Researcher: This site on a DUF4279 domain-containing protein from Planococcaceae mixes charged, polar and aromatic groups, so a binder must make contacts that repay the cost of displacing their water.

The target is: MEQTSFYTYIKLAGNDDFPLNEVTARLQIEPTEAWRVGDKVRPNSPLERFYTCWLYKIGPVKSLDVDDVLVPLYERFHSKVDSINALKEQYDLSVRIVVVIEIENGEKPALTIAPTFSQFASSMGAEIDIDLYAYAYSEVSHD

The starting nanobody is: EVQLVESGGGVVQPGGSLRLSCVASRITVGNSLMAWYRQTPGNQRDWLATIGPQGSTRYADSVKGRFTVSRDNAKNTVYLQMNSLRPEDTALYYCRDKLSSYWGQGTLVTVSS

Predicted structure:
């Protein structure tokens, strides 16, 4: 049976020329994905990336509690806010946090953004972008 | 979902000016890498200008000095001021959040004598 799941990631993105290895060095965190403008989206793809990005992903996890991905993200990055803001200033980067939610069988998760998490995101000017996929079920399945 | 609605296109004579607008929803233009592109039939979309979160701007050589990208964060709107228009600027103009996969419908600019 499919279960509701989450993943989240933080992106630092900019125009070409910002040094991905400097981001890694200054944060002391290896990205889970990184690319430069002009990189192929995947081997043999005709599609190319049109911006440069440093990205760290938590999950996916099967859960009904969004904190199972938000808390680990916070724990990894909360001490890095000043470094992230210095990189933003130096390279004119955009910082975005994306939460992807796949709801299965009508099992709706609790979606609470704790004040510590919202302050963390706000301290970097980071939007929290929610990609929610809700798989519908018939009223008959509710009995 | 992100929506980008371009407007301000029209018909102008060579040497004329237009200001294009791009109203965004569900993203904050002041936190985003916002860009303008244009497309002629049968061709790829060409990048024209980008404005970063702190207001840095970059321009393609073909439009540098004639086009200016700007934004109004209170209206969540990005602008393209186009001066000294030429017939080769005739195209469908799009704005884009470079961090998303969404394109608007575009706004048509026709420069003809």
């Amino acid at each position: 049976m499919e279960q509701t799941s989450f993943y989240t990631y933080i992106k630092l993105a900019g125009n070409d020329d910002f040094p991905l290895n400097e981001v890694t060095a200054r944060l002391q965190i290896e990205p889970t994905e990184a690319w430069r403008v002009g990189d192929k989206v995947r081997p043999n793809s005709p599609l190319e990336r049109f911006y440069t990005c440093w990205l760290y992903k938590i999950g996916p996890v099967k859960s009904l509690d969004v904190d199972d991905v938000l808390v680990p993200l916070y724990e990894r990055f909360h001490s890095k806010v000043d470094s992230i803001n210095a990189l933003k200033e130096q390279y004119d980067l955009s910082v975005r946090i994306v939460v992807v939610i796949e709801i299965e069988n009508g099992e709706k998760p609790a979606l609470t953004i704790a004040p510590t998490f919202s302050q963390f995101a706000s301290s970097m000017g980071a939007e929290i972008d929610i990609d929610l996929y809700a798989y519908a079920y018939s009223e008959v399945s509710h009995d | 979902e992100v929506q980008l609605v371009e407007s301000g296109g029209g018909v102008v004579q060579p040497g004329g000016s237009l200001r294009l607008s791009c109203v965004a929803s569900r993203i904050t233009v002041g936190n985003s890498l916002m860009a303008w592109y244009r497309q002629t039939p049968g061709n790829q979309r060409d990048w024209l200008a980008t404005i970063g979160p702190q207001g840095s701007t970059r321009y393609a050589d073909s439009v540098k000095g004639r086009f200016t990208v700007s934004r109004d964060n209170a209206k969540n709107t990005v602008y393209l001021q186009m001066n000294s228009l030429r017939p080769e600027d005739t195209a469908l103009y799009y704005c884009r959040d470079k961090l998303s996969s969404y394109w608007g419908q575009g706004t048509l600019v026709t420069v003809s004598s």

Modeller: Every structure and binding outcome here is computed rather than measured. Numbering is sequential along each chain, not by an antibody scheme. Each candidate carries a binder substitution and is compared with the template, the best design so far.

Researcher: In CDR3, Leu99 rests against target Ala13, Tyr51 and Arg96. Suppose someone changes leucine 99 to methionine. Would that be an upgrade?

Modeller: No, more of a wash in the prediction, so leucine stays. Met99 trades target Tyr51 for Lys11 and keeps the other contacts, probably serving as a comparable nonpolar filler.

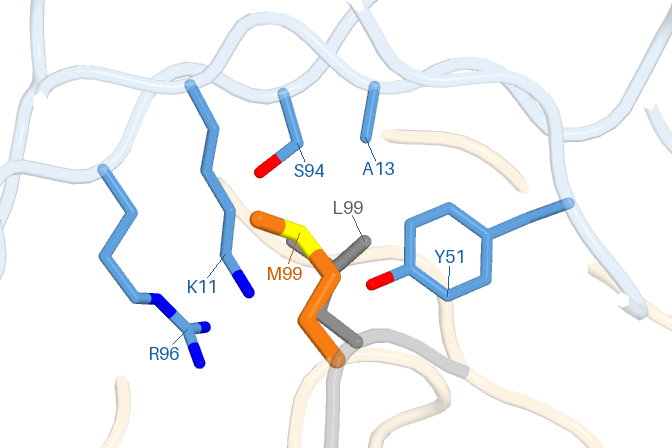
Leucine 99 (gray) to methionine (orange), with target Lys11, Ala13, Tyr51 and Arg96 (blue). Only one of the repeated predictions is pictured each time, with dashes for its possible hydrogen bonds; some don't hold up in repeat predictions, and the text doesn't count them.

Researcher: Against those same partners, is leucine 99 to tyrosine an upgrade?

Modeller: No, a large predicted downgrade. No reliable pose emerges, though a rigid ring may fit poorly here.

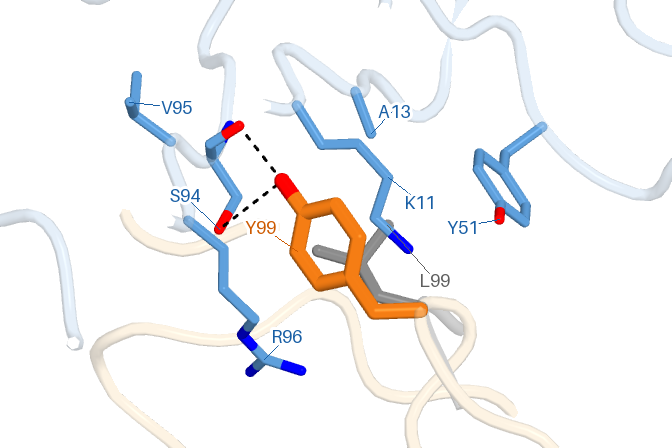
Leucine 99 to tyrosine, near target Ala13, Tyr51 and Arg96.

Researcher: Does leucine 99 to serine strengthen or weaken the complex at that patch?

Modeller: It is predicted to weaken it. The geometry is uncertain, but small, polar serine presumably sacrifices leucine's nonpolar coverage.

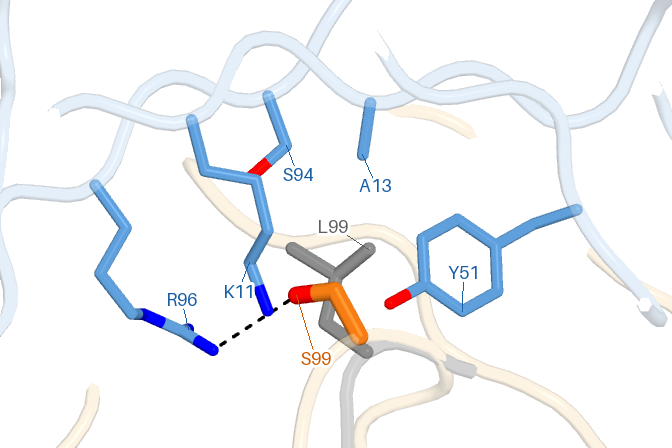
Leucine 99 to serine, near target Ala13, Tyr51 and Arg96.

Researcher: In CDR2, Gly52 just grazes target Asp92. Is glycine 52 to glutamate likely to make the binder stickier?

Modeller: No, it is predicted to be far less sticky, with no dependable pose. A long acidic side chain could both crowd and repel that aspartate.

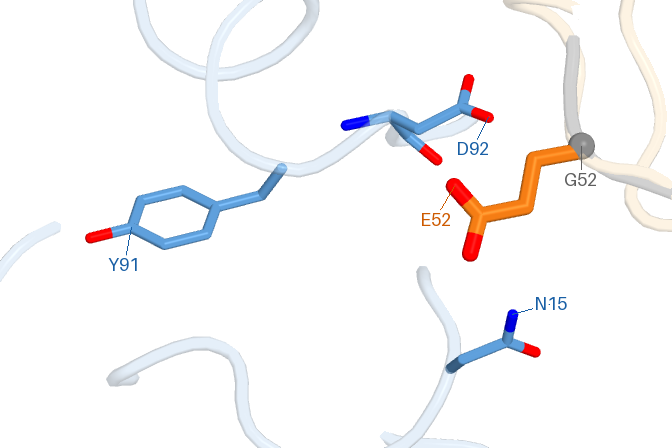
Glycine 52 to glutamate, overlaid on the template's pose near target Asn15 and Asp92.

Researcher: Binder Ser56 lies against target Asp92, hydrogen-bonding to it through backbone and side chain. Suppose we change serine 56 to aspartate. An upgrade?

Modeller: No, a large computed downgrade. Its placement is unresolved, but replacing a hydrogen-bond donor with a negative charge beside a carboxylate is plausibly costly.

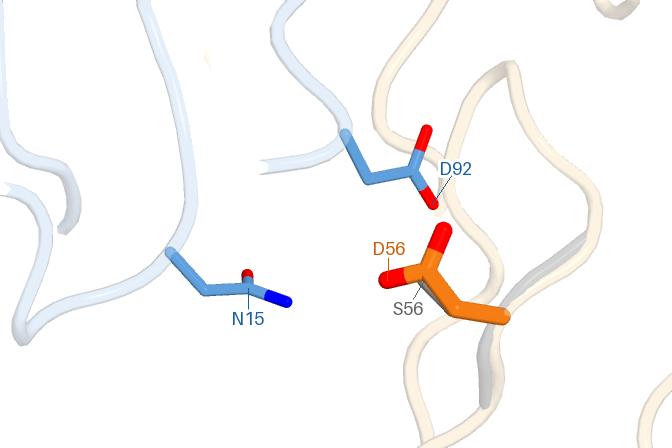
Serine 56 to aspartate, overlaid on the template's pose near target Asn15 and Asp92.

Researcher: In CDR1, Leu33 sits on target Gly14. Is leucine 33 to tyrosine an upgrade?

Modeller: No, a predicted downgrade, without a trustworthy pose. Packing on glycine means approaching the target's backbone, which may leave little room for a ring.

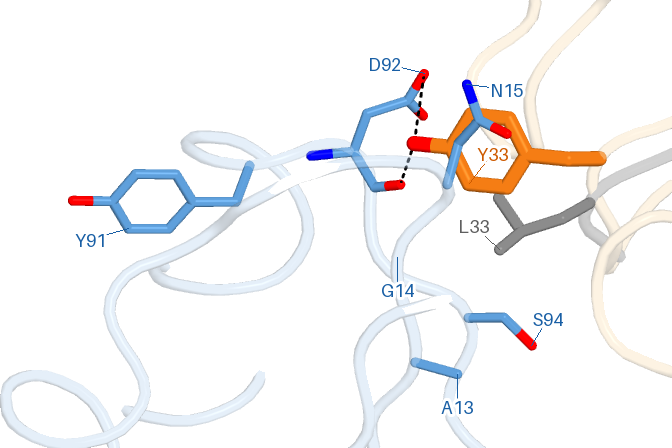
Leucine 33 to tyrosine, near target Ala13, Gly14 and Ser94.

Researcher: Back at the binder glycine skimming target Asp92, does glycine 52 to asparagine strengthen or weaken the complex?

Modeller: It greatly weakens the modelled complex and leaves the pose uncertain. Asparagine is neutral, so bulk or buried polarity seems a better explanation here than charge alone.

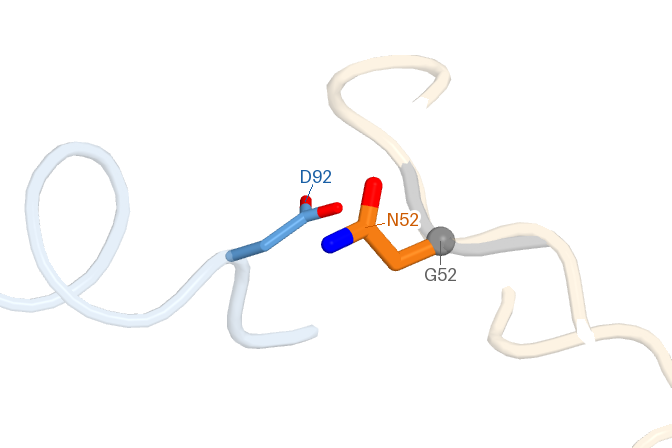
Glycine 52 to asparagine, overlaid on the template's pose near target Asp92.

Researcher: In CDR2, Gln54 hydrogen-bonds to target Lys88's backbone, contacts target Glu89 and Asp92, and bonds to that aspartate through its own backbone. Is glutamine 54 to leucine likely to be stickier?

Modeller: Yes, it is predicted to be stickier, and becomes the template. Leu54 loses the Lys88 bond but keeps the rest. It may cover the carbon portions of those acidic residues while costing less to dehydrate than glutamine.

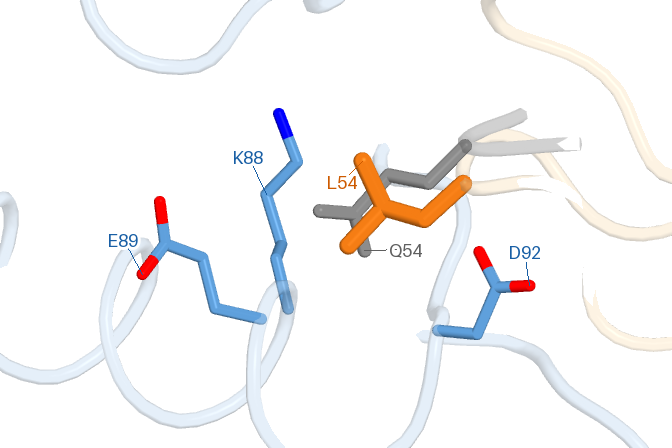
Glutamine 54 to leucine, near target Lys88, Glu89 and Asp92.

Researcher: In this template, Leu99 keeps its three packing partners and makes a backbone hydrogen bond to target Lys11. Suppose we change leucine 99 to glutamine. Would binding improve?

Modeller: No, the prediction is a large downgrade, with no settled pose. A polar amide probably suits this patch poorly, despite resembling methionine in length.

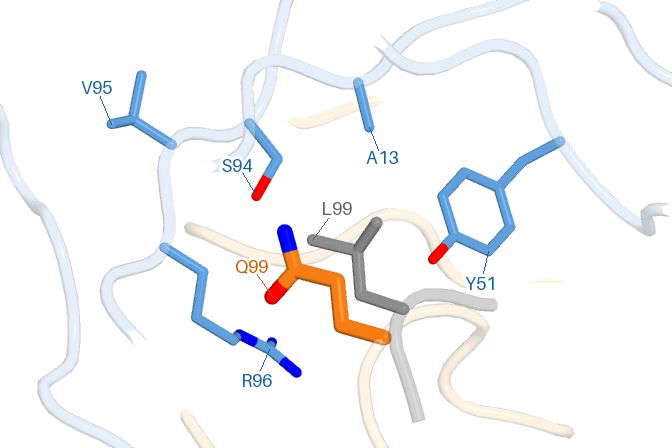
Leucine 99 to glutamine, overlaid on the template's pose near target Ala13, Tyr51 and Arg96.

Researcher: Binder Lys98 hydrogen-bonds to the backbone of target Phe50. Is lysine 98 to leucine an upgrade?

Modeller: Yes, a predicted upgrade, joining Leu54 in the template. Leu98 lies against target Tyr51. Binder Thr50 gains contact with target Asn15, while binder Arg58 bonds to that asparagine's backbone and loses a salt bridge to target Asp17. Nonpolar contact with the tyrosine likely helps, though these other shifts may contribute.

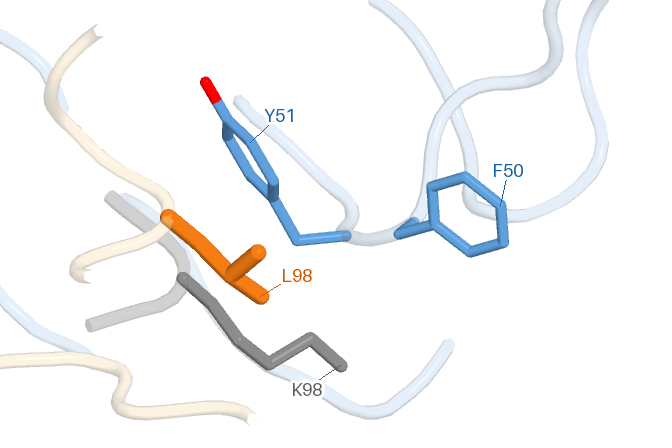
Lysine 98 to leucine, near target Phe50 and Tyr51.

Researcher: Beside it, Leu99 still touches target Ala13, Tyr51 and Arg96. Does leucine 99 to tyrosine strengthen or weaken this complex?

Modeller: It weakens it in the prediction. Tyr99 contacts target Lys11, Ala13, Ser94 and Arg96, hydrogen-bonding to the serine's backbone and side chain, but loses target Tyr51. The new bonds apparently fail to compensate for leucine's fit.

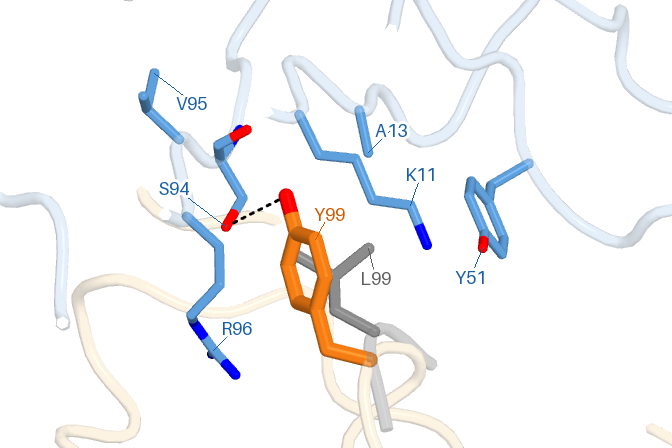
Leucine 99 to tyrosine, near target Lys11, Ala13, Tyr51, Ser94 and Arg96.

Researcher: Binder Gly52 now brushes target Asn15 and Asp92. Is glycine 52 to alanine likely to make the binder stickier?

Modeller: Yes, it is expected to be stickier, and enters the template. Ala52 nestles against target Asp92, although binder Ser56 stops packing there. A methyl group seemingly fills a gap too tight for glutamate or asparagine, and may also steady the loop.

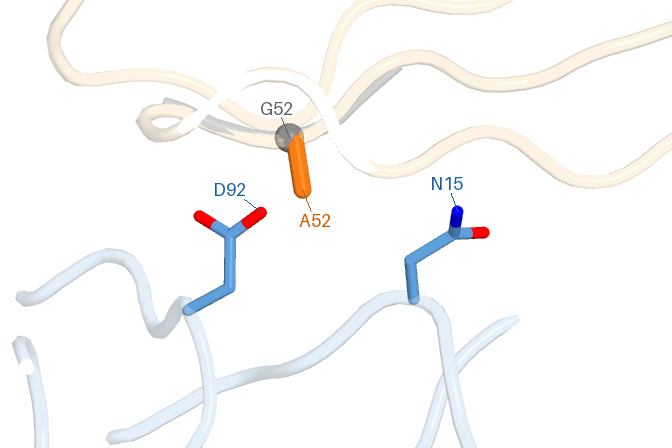
Glycine 52 to alanine, near target Asn15 and Asp92.

Researcher: In CDR1, Ile27 leans on target Glu127. Is isoleucine 27 to valine an upgrade?

Modeller: No, more of a predicted sidegrade, so isoleucine stays. Val27 scarcely reaches target Arg96 and Glu127, suggesting that this packing contributes little.

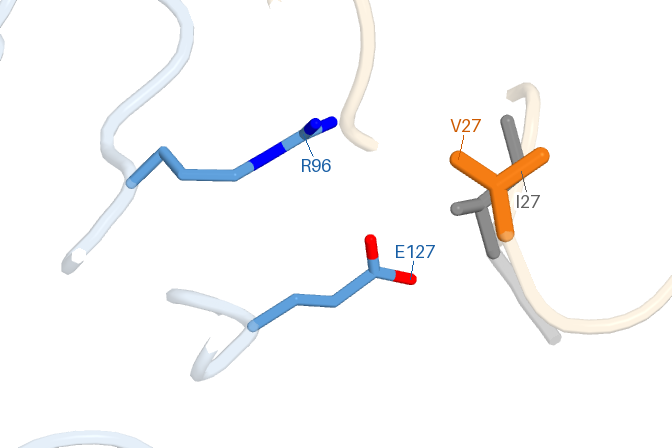
Isoleucine 27 to valine, near target Arg96 and Glu127.

Researcher: Binder Leu98 contacts target Tyr51. Does leucine 98 to arginine strengthen or weaken the complex?

Modeller: It weakens the computed complex. Arg98 keeps that contact and forms a salt bridge with target Asp16. Binder Arg58 regains its bridge, and binder Ser56 gains contacts with target Asn15 and Asp92. However, binder Leu33, Trp47 and Thr50 lose their packing against target Tyr51, Phe50 and Asn15, respectively. That packing may outweigh the added charge pairs.

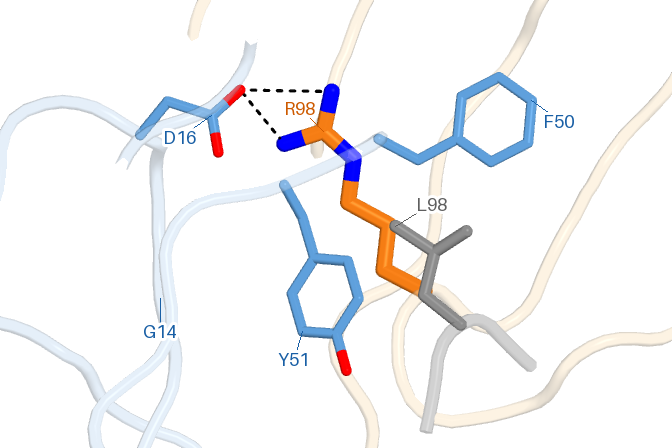
Leucine 98 to arginine, near target Asp16, Phe50 and Tyr51.

Researcher: The template's Leu33 touches target Ala13, Gly14, Tyr51 and Ser94. Is leucine 33 to phenylalanine likely to be stickier?

Modeller: No, far less sticky by prediction, with no clear pose. Since tyrosine also loses here, the ring's bulk or shape is the likely problem.

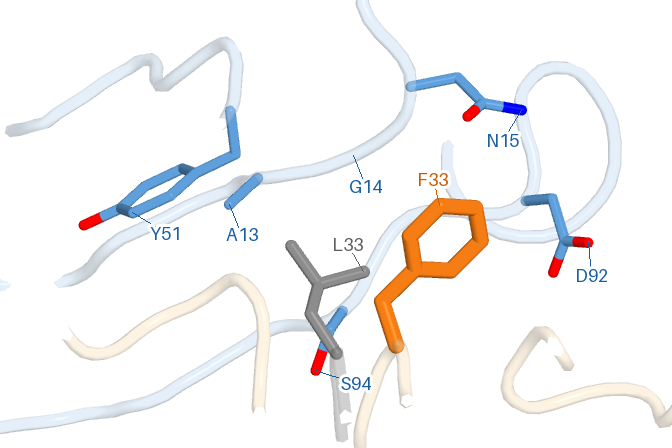
Leucine 33 to phenylalanine, near target Ala13, Gly14, Tyr51 and Ser94.

Researcher: Binder Thr28 hydrogen-bonds to target Glu127 through backbone and side chain. Suppose someone changes threonine 28 to tyrosine. Would that be an upgrade?

Modeller: No, a predicted wash, so threonine stays. Tyr28 keeps only the backbone bond, while binder Asn31 gains one to target Gly125's backbone, perhaps offsetting the loss.

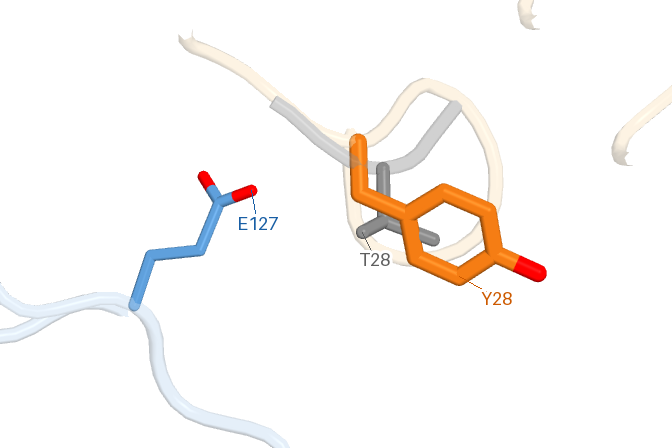
Threonine 28 to tyrosine, near target Glu127.

Researcher: Binder Ser32 hydrogen-bonds to target Arg96. Is serine 32 to alanine an upgrade?

Modeller: No, a computed sidegrade, and serine stays. Ala32 loses the bond and only skims target Ser94 and Arg96. That bond may be worth little more than one to water.

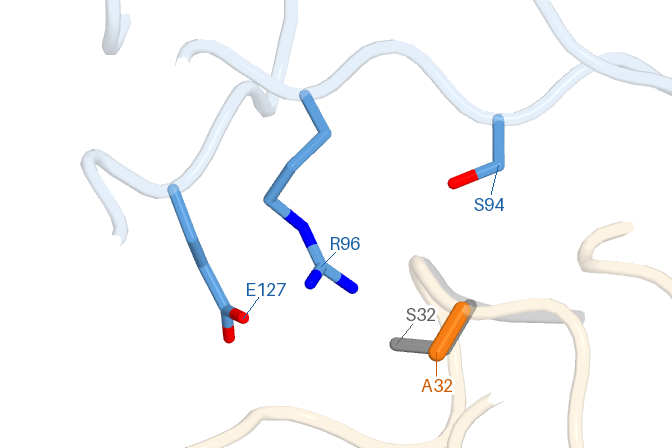
Serine 32 to alanine, near target Ser94, Arg96 and Glu127.

Researcher: Which design is best overall?

Modeller: The one combining glutamine 54 to leucine, lysine 98 to leucine and glycine 52 to alanine. It is predicted to bind far better than the start, with a confidently modelled interface.

Its sequence is: EVQLVESGGGVVQPGGSLRLSCVASRITVGNSLMAWYRQTPGNQRDWLATIAPLGSTRYADSVKGRFTVSRDNAKNTVYLQMNSLRPEDTALYYCRDLLSSYWGQGTLVTVSS

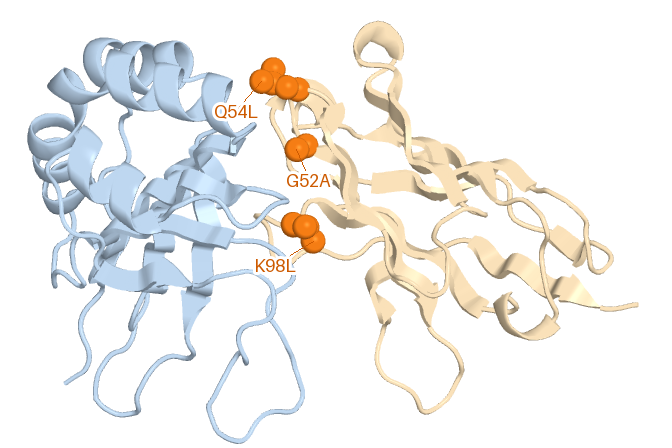
The final complex, with the target pale blue, the binder pale orange and the substituted side chains as orange spheres.

Researcher: What does this target want from a binder?

Modeller: The predictions favor modestly sized nonpolar side chains set among polar anchors. Binder Leu33, Leu98 and Leu99 together cover target Ala13, Gly14 and Tyr51, with methionine tolerated at 99, while framework Tyr37 and Trp47 meet target Phe50. Around target Asp92, the favored binder residues are small Ala52, Pro53, nonpolar Leu54 and hydrogen-bonding Ser56. Binder Asp97 keeps a salt bridge to target Arg96, though no candidate tests its worth. Binder positions 27, 28 and 32 each tolerate the one substitution tried.

The predictions argue against aromatic rings at binder positions 33 and 99, polar residues at 99, larger polar residues at 52, aspartate at 56 and positive charge at 98. Extra hydrogen bonds or salt bridges appear to be a poor trade here when they cost close packing.